Designing a minibinder against a putative N-acetylmannosamine-6-phosphate 2-epimerase

A binder at this site had to cover exposed hydrophobic side chains while accommodating the serines and charged residues around them. The surface, mostly helical, belonged to the putative N-acetylmannosamine-6-phosphate 2-epimerase of Latilactobacillus sakei subsp. sakei. All structures and binding effects described here were computed, not measured.

Target sequence: MKNNFLDKVKDRLIISCQALADEPLHSSFIMARMARAAYEAGASAIRANSVVDVQAIMDTVELPVIGLDKVDYSDAPIYITPTIKEMRGIAATGAAVVACDVTGRPRPHGEQLATIVETMRTEYPDTLLMADTASLDDVKEANRLGFDIIGTTMYGYTPATEGCNIADNDFEYLKQVLAMSKAPVIAEGKIDSPEKAVTALKLGCHSVVVGSSITRPQLIAKTYIDAVNEL

Starting binder sequence: LSADLREYVRAYRAFRDAVRRLDRRGIGDAEALAEVERADRRVQAVARRLSGLILENYAEIRREL

Modelled complex:
Amino acid sequence: MKNNFLDKVKDRLIISCQALADEPLHSSFIMARMARAAYEAGASAIRANSVVDVQAIMDTVELPVIGLDKVDYSDAPIYITPTIKEMRGIAATGAAVVACDVTGRPRPHGEQLATIVETMRTEYPDTLLMADTASLDDVKEANRLGFDIIGTTMYGYTPATEGCNIADNDFEYLKQVLAMSKAPVIAEGKIDSPEKAVTALKLGCHSVVVGSSITRPQLIAKTYIDAVNEL
Amino acid sequence: LSADLREYVRAYRAFRDAVRRLDRRGIGDAEALAEVERADRRVQAVARRLSGLILENYAEIRREL
């Protein structure tokens, strides 16, 4: 039986707690403290990278986790939970959801996304799968493969979508995703204000993920510093 | 568990124990905070070195944690 993650996050905020090895806050202790801060503020779930961070967060807060594993492979352009190895590892932590790239680009080792999904349904039948998408074609593929959650995560983060923002043109792209998706939509990516998060929910998103605008203070600070320095 | 997987389990347990000690002593305890910092760096280093092995065997690791 699939878990109750979707009930827990409906109409609520999910906070992404991630810091990569080259970031100043790269630490499982710090990410678990970020998750604790998110919990105290009333977050409904945490999105986290790596088995170490996911385990540390689960040891610290009573919140469900969307887990992923960012890995760079030399033979493929995708990096969000790119192979069955990363999918299995994150699911084995007990994360309620495993998120992976669904952008149609090649996977490492020639792996096929359809085979990965079939394997996960067999080995972890209670674990939800979240598709991190960048286009309407990606949403169609996620529908076809039966993903439990459609995320807008990669919109603006692929070469084909560089410069794009989910809020552009009165949220037109998000409206199209909502019209096409056969699964609950969770808005994620460049949601940099409370107003954008509220608008995404009002448009029909099941939930919203906010990351950099809450949990990457070096990026938050830079927006202020750049604005001040431009005067 | 292999020796490599036991090394990871020990590193994670030491990290978790260091965090729990800091929670009891308070963030102002410099020695407890330094212990957390060392243990965090250690578990991250082991996880990076043994990444594939840890991912492939995390169910067994989790049972030991």
């Amino acid at each position: 039986m699939k878990n109750n993650f979707l009930d827990k996050v409906k109409d609520r905020l999910i906070i992404s707690c991630q810091a990569l090895a080259d970031e100043p806050l790269h630490s499982s202790f710090i990410m678990a403290r970020m998750a604790r801060a998110a919990y105290e503020a009333g977050a409904s779930a945490i999105r986290a990278n790596s088995v170490v961070d996911v385990q540390a967060i689960m040891d610290t807060v009573e919140l469900p986790v969307i887990g992923l594993d960012k890995v760079d492979y030399s033979d493929a352009p995708i990096y969000i939970t790119p192979t069955i190895k990363e999918m299995r590892g994150i699911a084995a932590t007990g994360a309620a959801v495993v998120a992976c790239d669904v952008t149609g680009r090649p996977r490492p080792h020639g792996e096929q996304l359809a085979t990965i999904v079939e394997t996960m349904r067999t080995e972890y039948p209670d674990t939800l799968l979240m598709a991190d998408t960048a286009s309407l074609d990606d949403v169609k593929e996620a529908n076809r493969l039966g993903f439990d959650i459609i995320g807008t995560t990669m919109y603006g983060y692929t070469p084909a979508t560089e410069g794009c923002n989910i809020a552009d043109n009165d949220f037109e792209y998000l409206k199209q995703v909502l019209a096409m998706s056969k699964a609950p939509v969770i808005a994620e990516g460049k949601i940099d204000s409370p107003e954008k998060a509220v608008t995404a929910l009002k448009l029909g998103c099941h939930s919203v993920v906010v990351g950099s605008s809450i949990t990457r203070p070096q990026l938050i600070a830079k927006t202020y510093i750049d604005a001040v320095n431009e005067l | 568990l292999s020796a490599d997987l036991r090394e990871y389990v020990r590193a994670y347990r030491a990290f978790r124990d260091a965090v729990r000690r800091l929670d009891r002593r308070g963030i102002g305890d410099a020695e407890a905070l330094a212990e957390v910092e060392r243990a965090d760096r250690r578990v991250q280093a082991v996880a990076r070195r043994l990444s594939g092995l840890i991912l492939e065997n995390y169910a067994e690791i989790r049972r030991e944690l």

The 65-residue binder laid two helices against the target. Its first helix and the early part of its second covered target Phe29, Val52 and their polar neighbours, while the rest of the second ran past target Lys85, Glu86, Gly89, Ala92 and Thr93. This was the initial working design.

Mutant 1. Glu60Asp left predicted affinity about the same and was not kept. Neither acid made a lasting contact with the target from this second-helix position, so shortening the side chain probably mattered little. Elsewhere, binder Arg62 gained a hydrogen bond to target Gln55 without evident benefit.

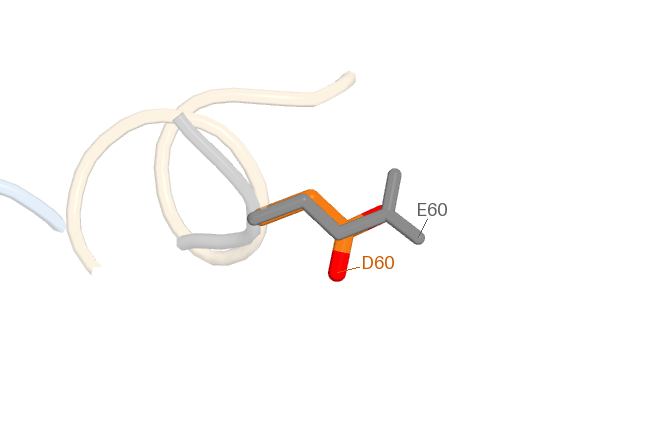
Glu60Asp is shown with the old side chain gray and the new one orange; target residues, blue in close-ups, are too distant to appear here. Dashes in these pictures mark polar contacts in a single prediction; only those that persist from model to model count as bonds in the text.

Mutant 2. Phe15Met lowered computed binding and was discarded. On the first helix, the phenylalanine had rested against target Ser28, Phe29 and Ala56, whereas methionine only grazed Ser28. Binder Tyr12 also lost contact with target Val52. A broad, rigid ring probably filled this space better than a flexible chain.

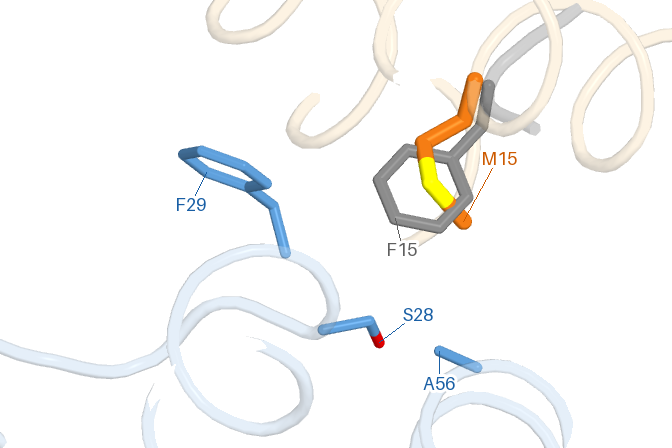
Phe15Met is shown with target Ser28, Phe29 and Ala56.

Mutant 3. With Tyr12Leu, predicted affinity decreased sharply, and tyrosine stayed. Its ring, on the first helix, had lain against target Val52 and Gln55, and the residue had hydrogen-bonded to Asp59 and the backbone of Gln55 and Ala56. Leucine lacks both ring and hydroxyl, a plausible cause, but the mutant could not be placed reliably on the target, so its contacts were unknown.

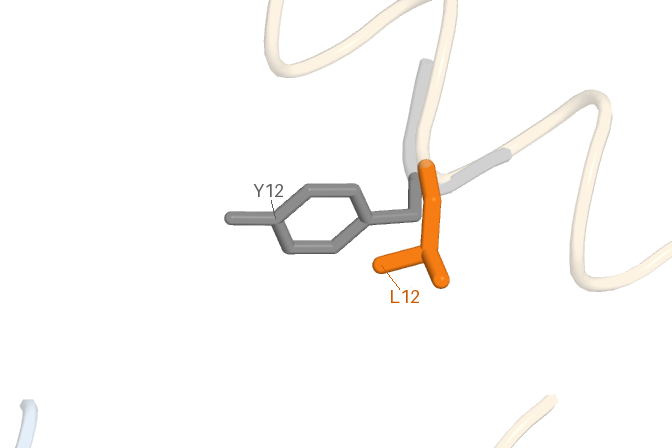
Tyr12Leu is shown with the old binder superimposed on the new pose and no target residue near enough to draw.

Mutant 4. Ser51Arg increased predicted affinity and entered the working design. Serine had made no stable contact from the second helix. Arginine formed salt bridges with target Asp69 and Glu86 and leaned against Val71 and Glu86. Its length and positive charge apparently let it use an acidic patch beyond serine's reach.

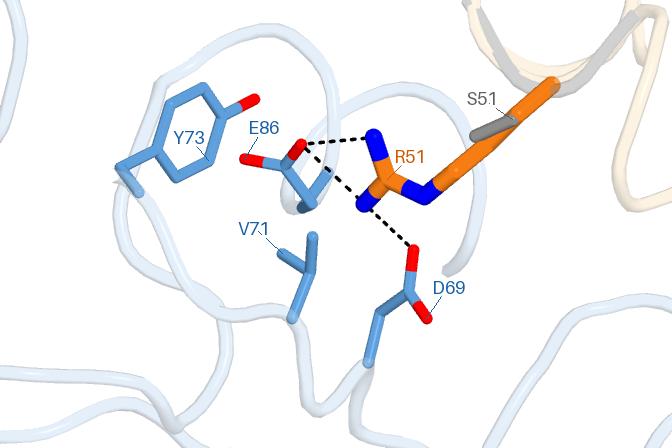
Ser51Arg is shown with target Asp69, Val71, Tyr73 and Glu86.

Mutant 5. Asp17Ser/Gln44His raised computed binding slightly, and both mutations were carried forward. Position 17, on the first helix, engaged the target in neither form. On the second helix, histidine preserved glutamine's hydrogen bond to target Ser28 and added contact with Val52. A polar ring suits such a mixed surface, although neither mutation was tested alone.

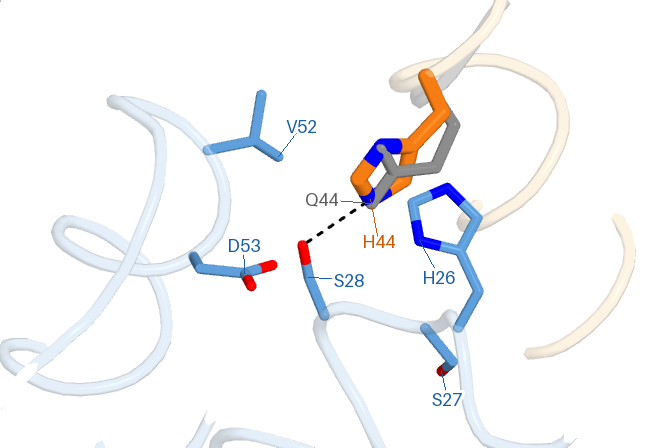
Gln44His is shown with target His26, Ser27, Ser28, Val52 and Asp53.

Mutant 6. Ala59Arg made no appreciable difference to predicted affinity, so the working design stood. Alanine, late in the second helix, had just brushed target Ala92. Arginine lay against target Tyr124 and hydrogen-bonded to it, while binder Tyr12 added packing against target Asp59. The cost of ordering a long side chain may have cancelled these gains.

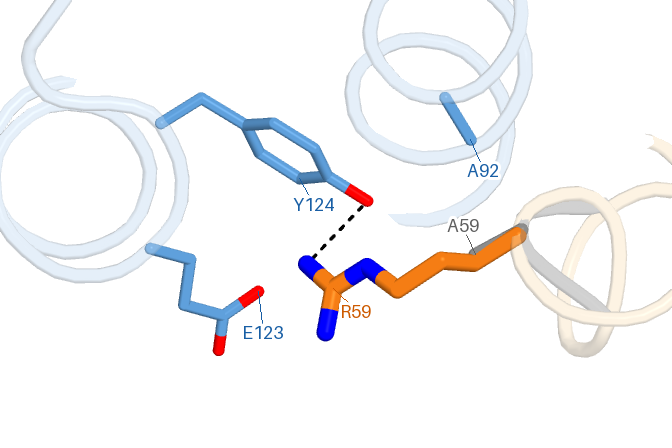
Ala59Arg is shown with target Ala92, Glu123 and Tyr124.

Mutant 7. Val19Thr/Leu55Ala was less likely to bind, by the model, and was dropped. Threonine maintained valine's contact from the first helix to target Phe29. On the second helix, Leu55 had covered target Lys85, Glu86 and Gly89, but alanine reached only Lys85. Binder Arg51 also lost its salt bridges and its contact with target Val71. These losses probably outweighed gains elsewhere, though the more polar residue at 19 may have contributed.

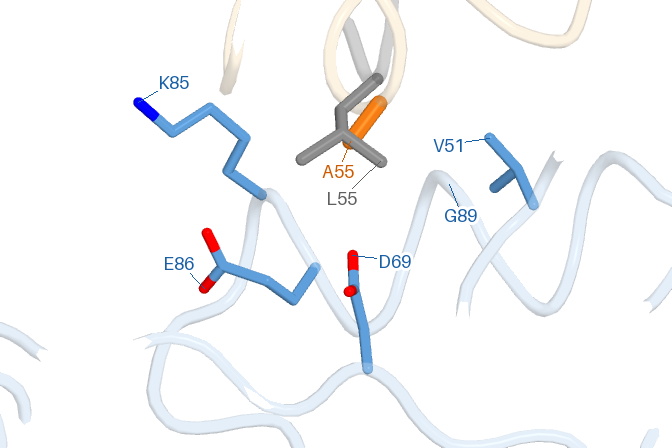
Leu55Ala is shown with target Val51, Asp69, Lys85, Glu86 and Gly89.

Mutant 8. For Arg42Glu/Gly52Asp, both on the second helix, computed binding went down, and neither was retained. Position 42 had no persistent target partner before or after. Asp52 formed a salt bridge with target Lys85, which glycine had scarcely touched. However, binder Tyr8 and Tyr12 came away from target Val52, and binder Leu55 from target Gly89. The new bridge and some added first-helix contacts apparently did not compensate, but the two mutations' effects could not be separated.

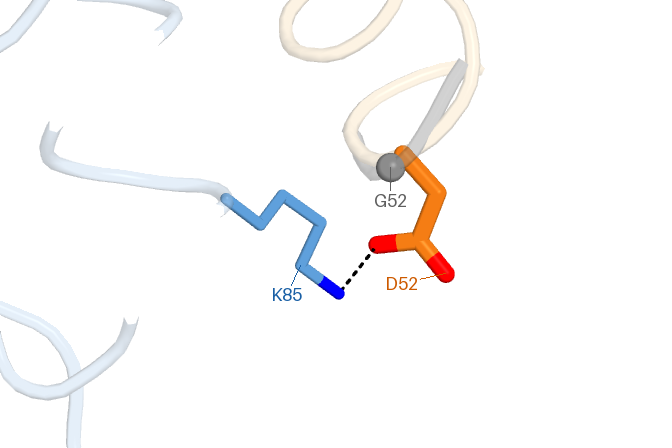
Gly52Asp is shown with target Lys85.

Mutant 9. Ile27Leu/Leu33Met was expected to help slightly, and the pair joined the working design. Neither original residue had held a steady contact. Leu27, in the loop between the binder's helices, now rested against target Arg33, and Met33, on the second helix, reached target Phe29. Reshaping these hydrophobic side chains seemed to extend the interface, with either or both responsible for the gain.

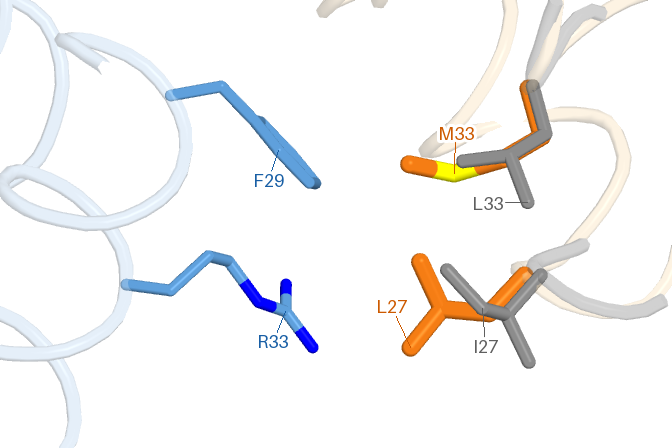
Ile27Leu/Leu33Met is shown with target Phe29 and Arg33.

Mutant 10. His44Ala/Leu55Gln decreased predicted affinity and was set aside. Alanine gave up histidine's contacts with target Ser28 and Val52. Glutamine stayed against target Lys85 and Glu86 and hydrogen-bonded to Asp69, but left Gly89. Among other shifts, binder Asp40 lost its bond to the backbone of target Ser28. Weaker anchoring there, or added polarity at 55, could have explained the decline.

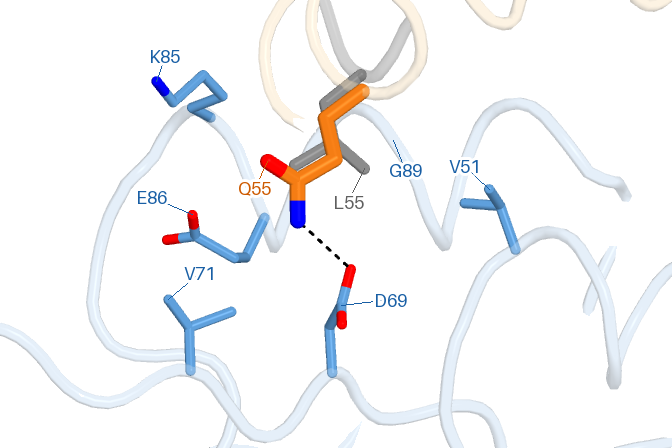
Leu55Gln is shown with target Val51, Asp69, Val71, Lys85, Glu86 and Gly89.

Mutant 11. His44Arg was expected to hurt binding, so histidine remained. Arginine abandoned target Ser28 and Val52 to lie along His26 and Ser27, hydrogen-bonding to the His26 backbone. Binder Val19 also lost target Phe29, and binder Leu55 lost target Gly89. Arginine seemed too long for a position from which glutamine and histidine had both bonded to Ser28.

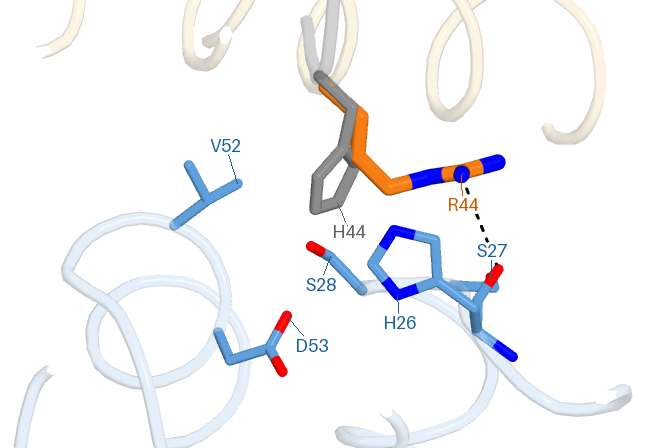
His44Arg is shown with target His26, Ser27, Ser28, Val52 and Asp53.

Mutant 12. With Arg6Gln/Glu37Gln, computed binding was essentially unchanged, and the pair was not adopted. These positions, on the first and second helices respectively, had no stable target contacts whether charged or neutral, which probably explained their tolerance. Elsewhere, binder Arg16 gained packing against target Asp59, while binder Glu56 left target Lys85.

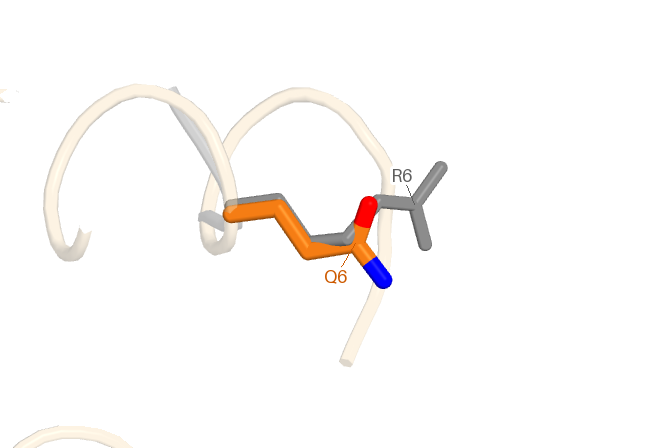
Arg6Gln is shown with no target residue close enough to draw.

Mutant 13. Leu55Arg made the design less likely to bind, by the model, and leucine was retained. Arginine kept contact with target Gly89, adding a backbone hydrogen bond there and a salt bridge to Asp69, but no longer covered Lys85 or Glu86. Meanwhile, binder Arg51 lost its own bridge to Asp69. The arginines appeared to compete for that carboxylate, so leucine's packing was sacrificed for a bridge that merely changed hands.

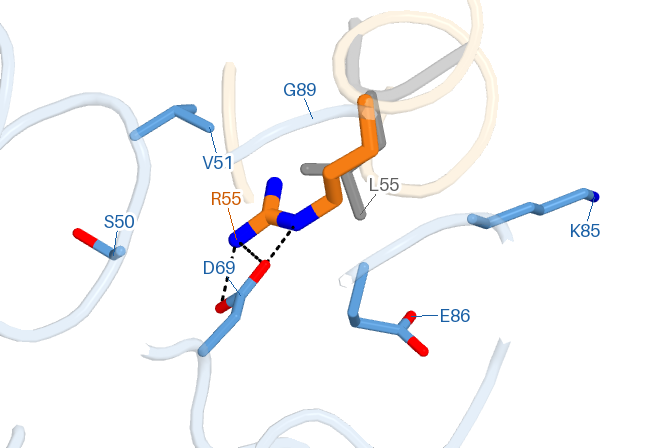
Leu55Arg is shown with target Ser50, Val51, Asp69, Lys85, Glu86 and Gly89.

Mutant 14. Tyr12Met/Asp40Trp brought a large decrease in predicted affinity and was rejected. Methionine touched only target Gln55 and made none of tyrosine's hydrogen bonds. On the second helix, Asp40 had bonded to target Ser27 and the backbone of Ser28 and Phe29, a role well suited to a small carboxylate. Tryptophan offered only packing against Ser27, Ser28 and Val52, and binder His44 lost its Ser28 bond too. Both mutations plausibly did harm, although position 40 was never changed alone.

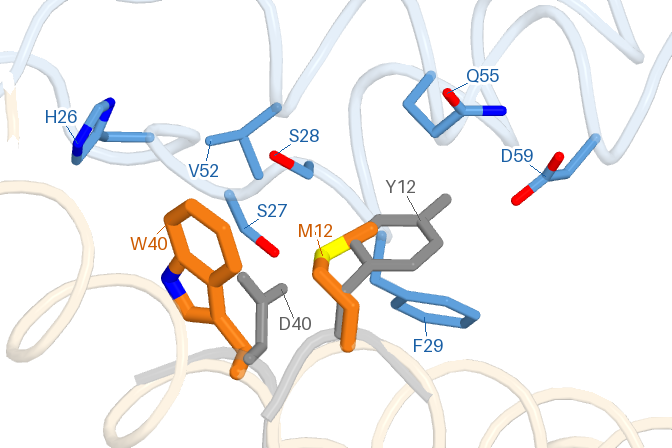
Tyr12Met/Asp40Trp is shown with target Ser27, Ser28, Phe29, Val52, Gln55 and Asp59 among the nearby residues.

Mutant 15. With Arg51Glu/Tyr58Met, computed binding went down steeply, and neither mutation was kept. Glutamate lost all of arginine's contacts and was presumably repelled by target Asp69 and Glu86. Further along the second helix, methionine preserved tyrosine's contacts with target Val51, Ala92 and Thr93 and added Gly89, but lost the hydrogen bond to Gln55. The distant salt bridges of binder Arg16 and Asp23 also disappeared. Charge reversal was a likely contributor, given mutant 4, but its share was not isolated.

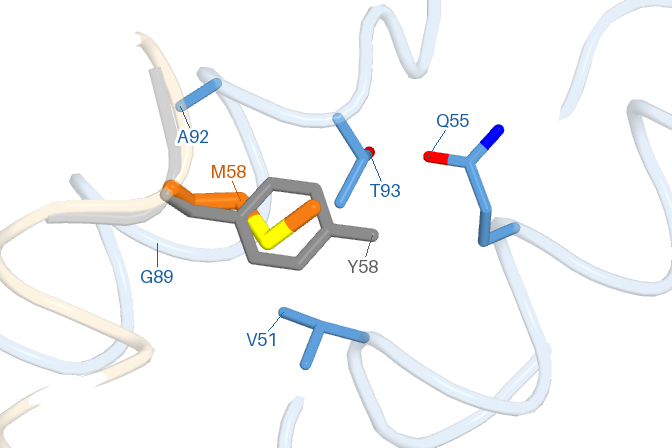
Tyr58Met is shown with target Val51, Gln55, Gly89, Ala92 and Thr93.

The best design overall was mutant 9, carrying Asp17Ser/Ile27Leu/Leu33Met/Gln44His/Ser51Arg. Its predicted binding was far better than that of the starting design, and its interface was modelled with confidence.

Final binder sequence: LSADLREYVRAYRAFRSAVRRLDRRGLGDAEAMAEVERADRRVHAVARRLRGLILENYAEIRREL

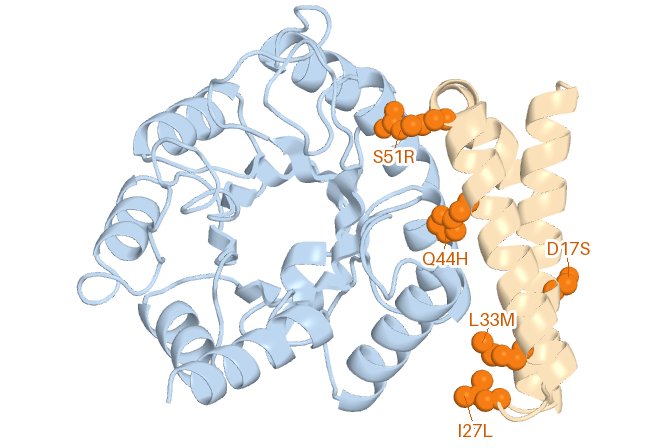
The final complex is shown with the target pale blue, the binder pale orange and the side chains that differ from the start as orange spheres.

On the binder's first helix, the predictions favored aromatic residues: Tyr12 for packing and hydrogen bonds around target Gln55 and Asp59, and Phe15 against target Ser28 and Phe29. On the second, they favored a long cation at 51 for target Asp69 and Glu86, leucine at 55 across target Lys85, Glu86 and Gly89, and a medium-sized hydrogen-bonding residue such as histidine at 44 for target Ser28. Support for binder Asp40 and Tyr58, and for hydrophobic Leu27 and Met33 near target Arg33 and Phe29, was less direct because it came from paired mutations.

The predictions argued against replacing the first-helix rings at 12 and 15 with aliphatic chains, and against arginine at 44 or 55. More tentatively, they disfavored bulk at 40, an acid at 51 and a small or polar residue at 55. They favored a new salt bridge when it left existing contacts intact, but not when packing was lost along the way.